The binder covered a surface of the fibrinogen C-terminal domain of human angiopoietin-related protein 2 that is built mostly from loops: an acidic loop, a patch around a tryptophan, an arginine-bearing loop and a glycine-rich turn. The starting design was a 72-residue minibinder with two helices and an N-terminal tail.

Target: DKPSGPWRDCLQALEDGHDTSSIYLVKPENTNRLMQVWCDQRHDPGGWTVIQRRLDGSVNFFRNWETYKQGFGNIDGEYWLGLENIYWLTNQGNYKLLVTMEDWSGRKVFAEYASFRLEPESEYYKLRLGRYHGNAGDSFTWHNGKQFTTLDRDHDVYTGNCAHYQKGGWWYNACAHSNLNGVWYRGGHYRSRYQDGVYWAEFRGGSYSLKKVVMMIRPNP

Starting binder: KLKRRLSKEEKEAFRETFAKLFRLNLAELEEYRADGSNSEEDAREFEADIRDIIGEKEAFLAEVAAQDEEDR

Predicted starting complex, target first:
């Protein structure tokens, strides 16, 4: 007779006995924000709240500020959870970030960050990222401390708008070491003047669009 | 063009990150050239794209270097 939610995150659902990866209702503590998330309860040790997923190119990630703030996509497929939702989740305590990636030949790698937090919208959801660990190479720390940029809200370090060329929303610098919200190009290698694919430069470079990406968070006390 | 003056830590991160990206861009070009299934025209266009990408990064690094000169 398991509690039925909503939970503060996917780890709480797991601790209440819900060990199936599926859609769950999550409500961060001390908020009125109820959201649907995918919980990955099978990736060791379970309790992973998915905040972004790419796998088939079915969802357009070239969206404006308001859409990135609220979230978009399909919780059982490709989606972006929403900057405001991620902000409330990551400000409940110390959360680590796991990025898993798969190329078109089936090679799988990961990058893990000991802490992951967004500052509030008044600081344009500035990225705060802890120490890297993994085998993908570190393509995210260069973005640490940068504000989020979308096609209609330019907060990057470049006088032009990185999001216009990178075709996504990200904590762009000038412009990207990684671009996980970019254009999903089938087949991996792609041609584009601006390297606008789904990439993690340290893994397959900026001219290779990854087949699968998951960004997920879990408490790291 | 960069919007602002970079901190010492940001300049070093820029140089380090772009050095890695240059190596990756050159490796991508070599891999493309080695793939015998690509036409000569496609290879030429791919190389031009990669060189444009490298050139954009070189411009950013030149600006970082100019900031360093001003700081001396």
């Amino acid at each position: 007779d398991k509690p039925s939610g909503p939970w503060r995150d996917c780890l709480q659902a797991l601790e209440d006995g819900h060990d199936t990866s599926s859609i769950y209702l999550v409500k961060p503590e001390n908020t009125n924000r109820l959201m649907q998330v995918w919980c990955d309860q099978r990736h060791d040790p379970g309790g992973w709240t998915v905040i972004q997923r790419r796998l088939d190119g079915s969802v357009n990630f070239f969206r404006n500020w308001e859409t990135y703030k609220q979230g978009f996509g399909n919780i059982d497929g490709e989606y972006w959870l929403g900057l405001e939702n991620i902000y409330w989740l990551t400000n409940q305590g110390n959360y680590k970030l796991l990025v898993t990636m798969e190329d078109w030949s089936g090679r799988k790698v990961f990058a893990e960050y000991a802490s992951f937090r967004l500052e509030p919208e008044s600081e344009y959801y500035k990225l705060r990222l802890g120490r890297y660990h993994g085998n993908a190479g570190d393509s995210f720390t260069w973005h640490n401390g940068k504000q989020f940029t979308t096609l209609d809200r330019d907060h990057d370090v470049y006088t032009g708008n990185c999001a216009h060329y990178q075709k996504g929303g990200w904590w762009y610098n000038a412009c990207a070491h990684s671009n996980l919200n970019g254009v999903w190009y089938r087949g991996g290698h792609y041609r584009s003047r601006y390297q606008d694919g789904v990439y993690w430069a340290e893994f397959r470079g900026g001219s290779y669009s990854l087949k699968k990406v998951v960004m997920m968070i879990r408490p790291n006390p | 063009k960069l919007k602002r003056r970079l901190s010492k830590e940001e300049k070093e991160a820029f140089r380090e990150t772009f050095a890695k990206l240059f190596r990756l861009n050159l490796a991508e070009l070599e891999e493309y050239r080695a793939d015998g299934s690509n036409s000569e025209e496609d290879a030429r266009e791919f190389e031009a794209d990669i060189r444009d990408i490298i050139g954009e990064k070189e411009a950013f690094l030149a600006e970082v270097a100019a900031q360093d000169e001003e700081d001396r």

In the binder's tail, K3 paired with the target's D154 and D156. Helix 1 laid F14, T17 and F18 against target W142 and reached the G205–S207 turn with E28, while helix 2 met target R191, Q195 and Y158. All structures here were predicted by computer, and all outcomes came from scoring their interfaces rather than from measurement.

## Trial 1: E28Q

Binder E28 rested against target G205 and S207 and hydrogen-bonded to the backbone of G206 and S207. With glutamine there, predicted affinity was higher, and this became the current lead.

Q28 kept those contacts and added a hydrogen bond to the target's R204 backbone, while binder N25 gained one to Q195. An amide can donate to a backbone carbonyl, which a carboxylate cannot, and that may have helped in this sequence context.

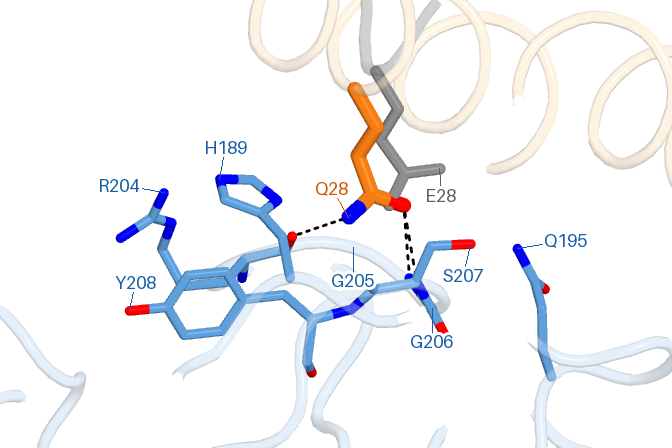
E28Q beside target R204, G205, G206 and S207, with the old side chain gray, the new one orange and target residues blue. Only one of the repeated predictions is pictured each time, with dashes for its possible hydrogen bonds; the text counts only contacts that most of the models share.

## Trial 2: I50L

I50, on the binder's second helix, only grazed target Q195 and S207. The leucine variant scored far below the current lead.

No reliable bound arrangement emerged. Such light contacts do not explain the loss, though the altered branching may have disturbed the binder's own packing.

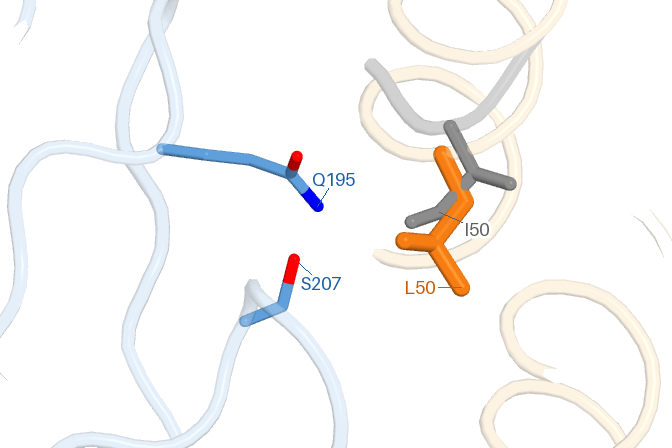
I50L with target Q195 and S207.

## Trial 3: F14I+T17V

Binder F14 lay against target W142, N173 and A174, and T17 against W142 and H177. Predicted affinity was lower for the double mutant.

V17 kept both of threonine's partners, but I14 reached only W142, and binder F60 lost target Y158. The smaller residue at 14 probably covered less of the patch, although this trial alone could not separate the two mutations.

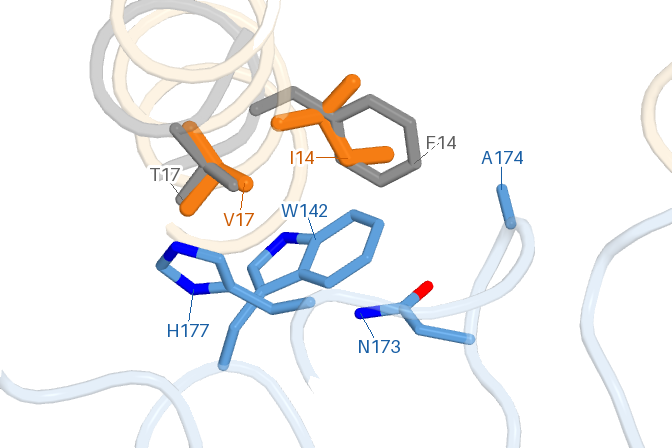
F14I+T17V with target W142, N173, A174 and H177.

## Trial 4: F14I

Here the binder's ring against target W142, N173 and A174 was replaced while T17 stayed. The result scored far below the current lead.

The binder could not be placed with confidence. Since this variant differed from trial 3 only at position 17, valine there seemed to have cushioned the loss of the ring.

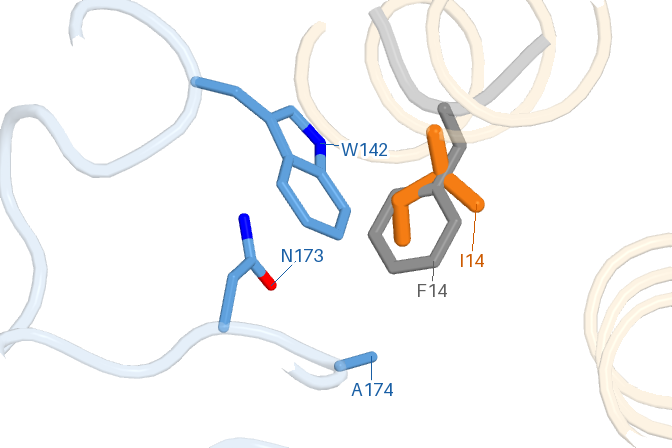
F14I with target W142, N173 and A174.

## Trial 5: K3R

Binder K3 formed salt bridges with target D154 and D156 and ran along the loop from D156 to T159. Arginine gave a much lower predicted affinity.

R3 kept both bridges and added a hydrogen bond to the Y158 backbone, but no longer packed against D156. Elsewhere, binder D49 lost its bridge to target R191 while two other bridges formed. The contacts offer no clear explanation, but lysine's compact tip may fit this loop better than a broad guanidinium group.

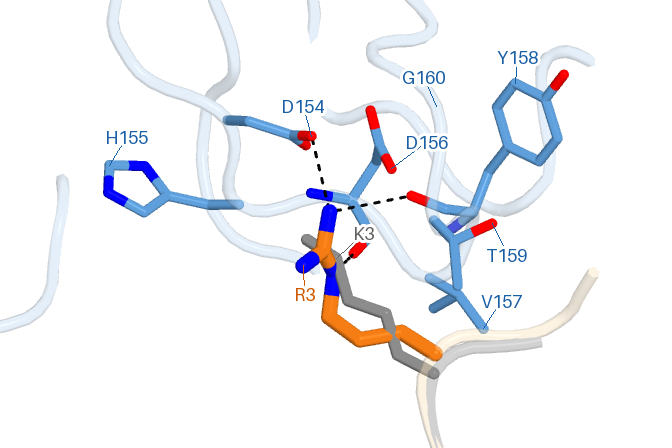
K3R along the target loop from D154 to G160.

## Trial 6: L24H+F46D+F60L

In the current lead, L24 touched target A201 and E202, F46 touched R191 and S207, and F60 touched Y158 and A174. Replacing all three left predicted affinity about the same, and the mutations were not kept.

H24 hydrogen-bonded to E202 and the A201 backbone, and D46 formed a salt bridge with R191. However, L60 only brushed A174, and both hydrogen bonds gained in trial 1 disappeared. Gains and losses plausibly cancelled.

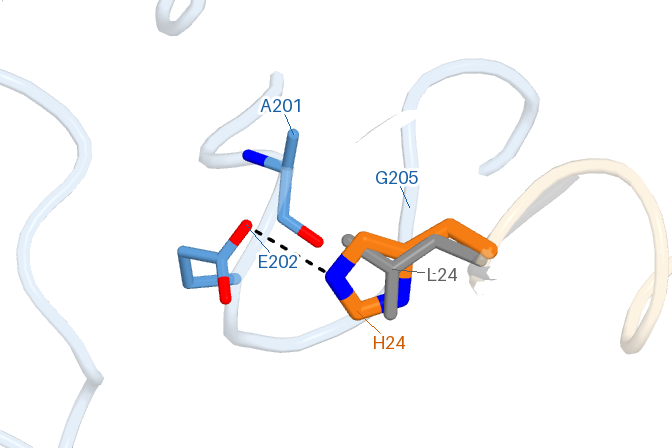
L24H with target A201, E202 and G205.

## Trial 7: L24H+Q28T+F46L

Binder L24 sat on target A201 and E202, Q28 bonded to the backbone of R204, G206 and S207, and F46 leaned on R191 and S207. This combination scored below the current lead.

H24 again bonded to E202, but T28 held only the R204 bond and L46 made little contact. Threonine was probably too short to span the turn, and leucine may have covered the arginine less well than a flat ring. Neither effect was isolated.

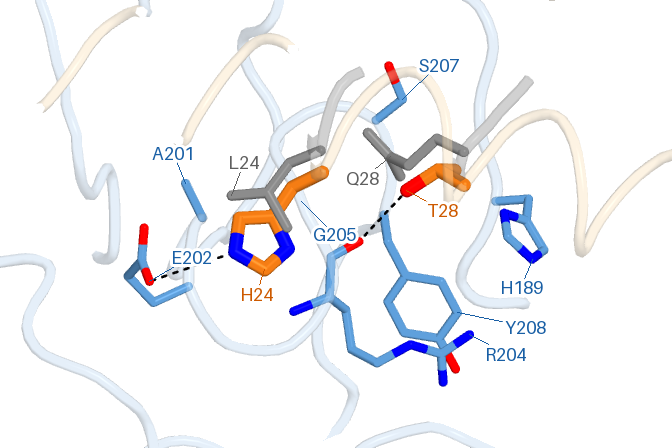
Q28T and L24H with target A201, E202, R204 and S207.

## Trial 8: S37R

S37, in the loop between the binder's helices, had no lasting contact with the target. The arginine variant scored about level with the current lead, which stayed in place.

R37 found no partner either, and binder E45 stopped packing against target R191. The position was probably too remote for a new charge to matter.

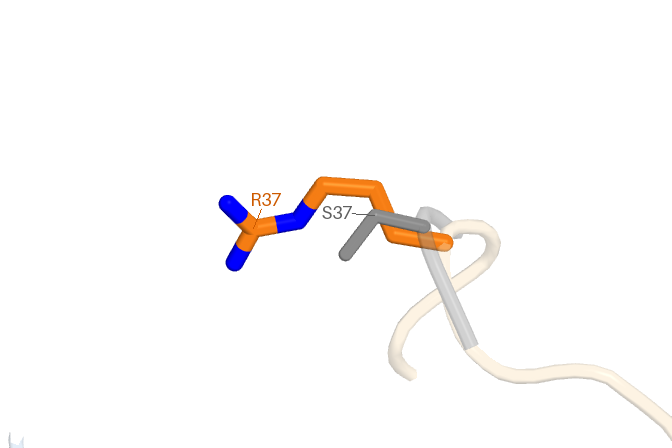
S37R, with no target residue near enough to show.

## Trial 9: A13E+T17F+Q28D

Binder A13 skimmed target W142, T17 contacted W142 and H177, and Q28 held the R204–S207 turn. Predicted affinity was far lower after these changes.

There was no dependable complex to inspect. A charge beside the tryptophan, crowding at 17 or a shorter reach at 28 could each have contributed.

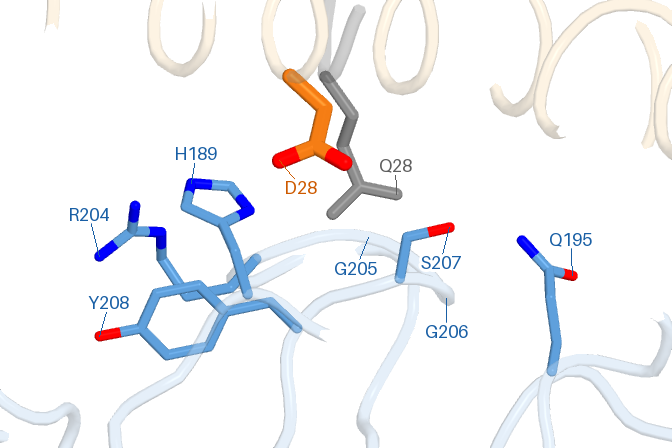
Q28D with target R204, G205, G206 and S207.

## Trial 10: T17V+A43V+D68E

Binder T17 lay against target W142 and H177, whereas A43 and D68 on helix 2 made no consistent target contact. Together the mutations scored above the current lead, and all three were carried forward.

V17 kept the same partners, V43 and E68 stayed off the target, and binder D49 lost its bridge to R191. Valine swaps threonine's hydroxyl for a methyl, which likely suited the two aromatic neighbours, but indirect effects of the other mutations could not be excluded.

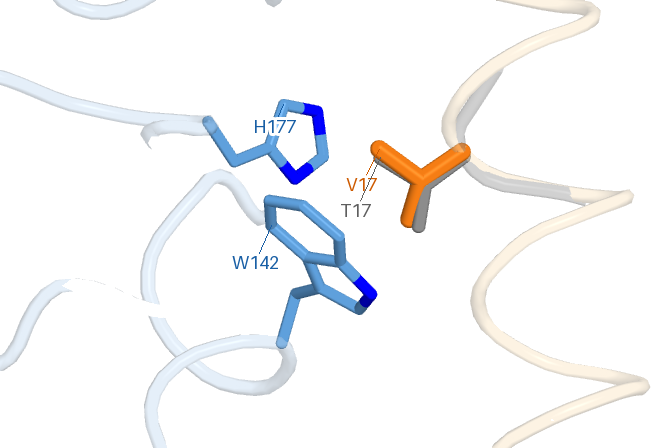
T17V with target W142 and H177.

## Trial 11: F14I

In the new lead, F14 still spanned target W142, N173 and A174. Isoleucine made predicted affinity much lower.

I14 touched only W142. Binder L6 and Y32 picked up target V157 and H189, but Q28 slipped off G205 and D42 lost a bridge to R191. In this background, the new contacts apparently did not make up for the losses.

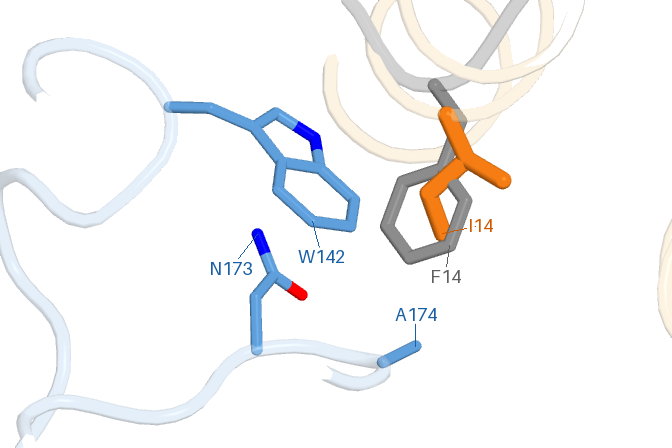
F14I beside target W142, N173 and A174.

## Trial 12: F14I+V17T+Q28E

This trial combined removal of the same ring with two reversions, at binder V17 (against target W142 and H177) and Q28 (bonded to the R204 and S207 backbone). It scored far below the current lead.

I14 again reached only W142, T17 kept valine's partners, and E28 bonded to the G206 and S207 backbone. As in trial 4, a smaller residue at 14 with a polar one at 17 may have left too little nonpolar surface against W142.

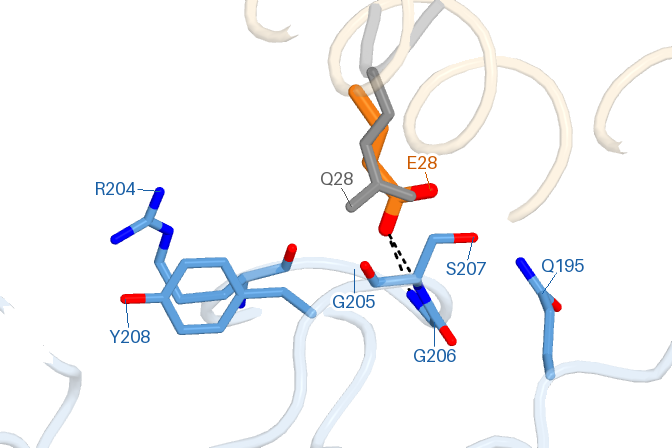
Q28E with target R204, G205, G206 and S207.

## Trial 13: F14I+Q28E

This time V17 stayed, while binder F14 on the target's W142 patch and Q28 on its glycine-rich turn were changed. Predicted affinity was higher, making this the current lead.

I14 contacted only W142, and E28 bonded to the G206 and S207 backbone. The binder's tail shifted: K1 released target T159, K3 gained bonds to the Y158 and G160 backbone, and L6 settled against V157.

This design differed from trial 12 only at 17 and from trial 11 only at 28, so I14 appeared to need both V17 and E28. The contacts do not show why, though the binder may have seated slightly differently.

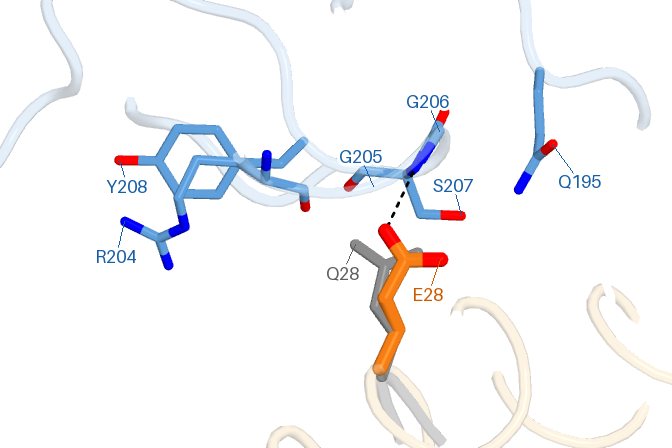
Q28E beside the target turn from R204 to Y208.

## Trial 14: I14M+D49Y

Binder I14 rested on target W142, and D49 formed a salt bridge with R191. The pair of mutations scored far below the current lead.

M14 still reached only W142. Y49 lay against R191 and S192 and hydrogen-bonded to S207, while the tail changes of trial 13 were reversed. Losing the charge pair or adding a flexible methionine could have hurt, although trial 10 had improved despite losing that bridge.

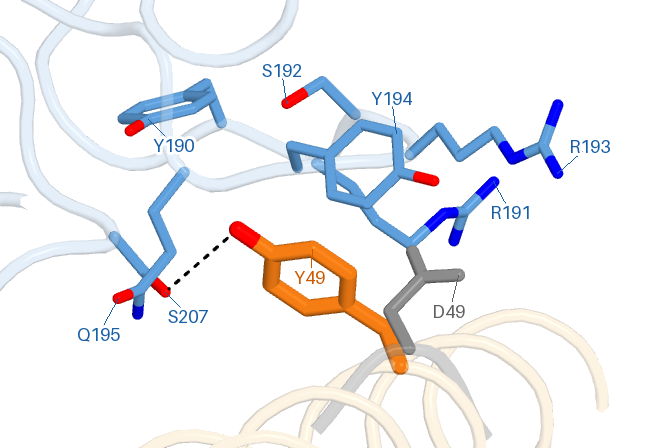
D49Y with target R191, S192 and S207.

## The best design and what the target wants

The best design came from trial 13. It carried F14I+T17V+A43V+D68E relative to the start, with position 28 back at glutamate. Its predicted affinity was far higher than the starting binder's, and its interface was modelled with confidence.

Final binder: KLKRRLSKEEKEAIREVFAKLFRLNLAELEEYRADGSNSEEDVREFEADIRDIIGEKEAFLAEVAAQEEEDR

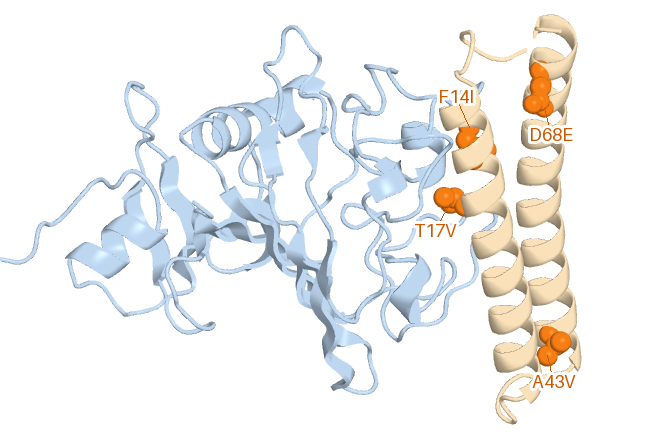
The final complex, with the target pale blue, the binder pale orange and side chains that differ from the start as orange spheres.

The predictions favored lysine at binder position 3 for target D154 and D156, and nonpolar side chains at 14, 17 and 18 around W142, particularly valine at 17. Position 28 did best with glutamate or glutamine, long enough to bond along the target's turn. These choices were linked, since isoleucine at 14 paid off only alongside both V17 and E28.

The best design also surrounded target R191 with acidic E45 and D49 and aromatic F46, paired E10 with target K146, and placed L24, I53 and F60 against target A201, Q195 and Y158, respectively. The predictions argued against K3R, I50L and F14I alone, however conservative they looked. Short side chains at 28, phenylalanine at 17, methionine at 14 and tyrosine at 49 also fared poorly, but were tested only in combinations.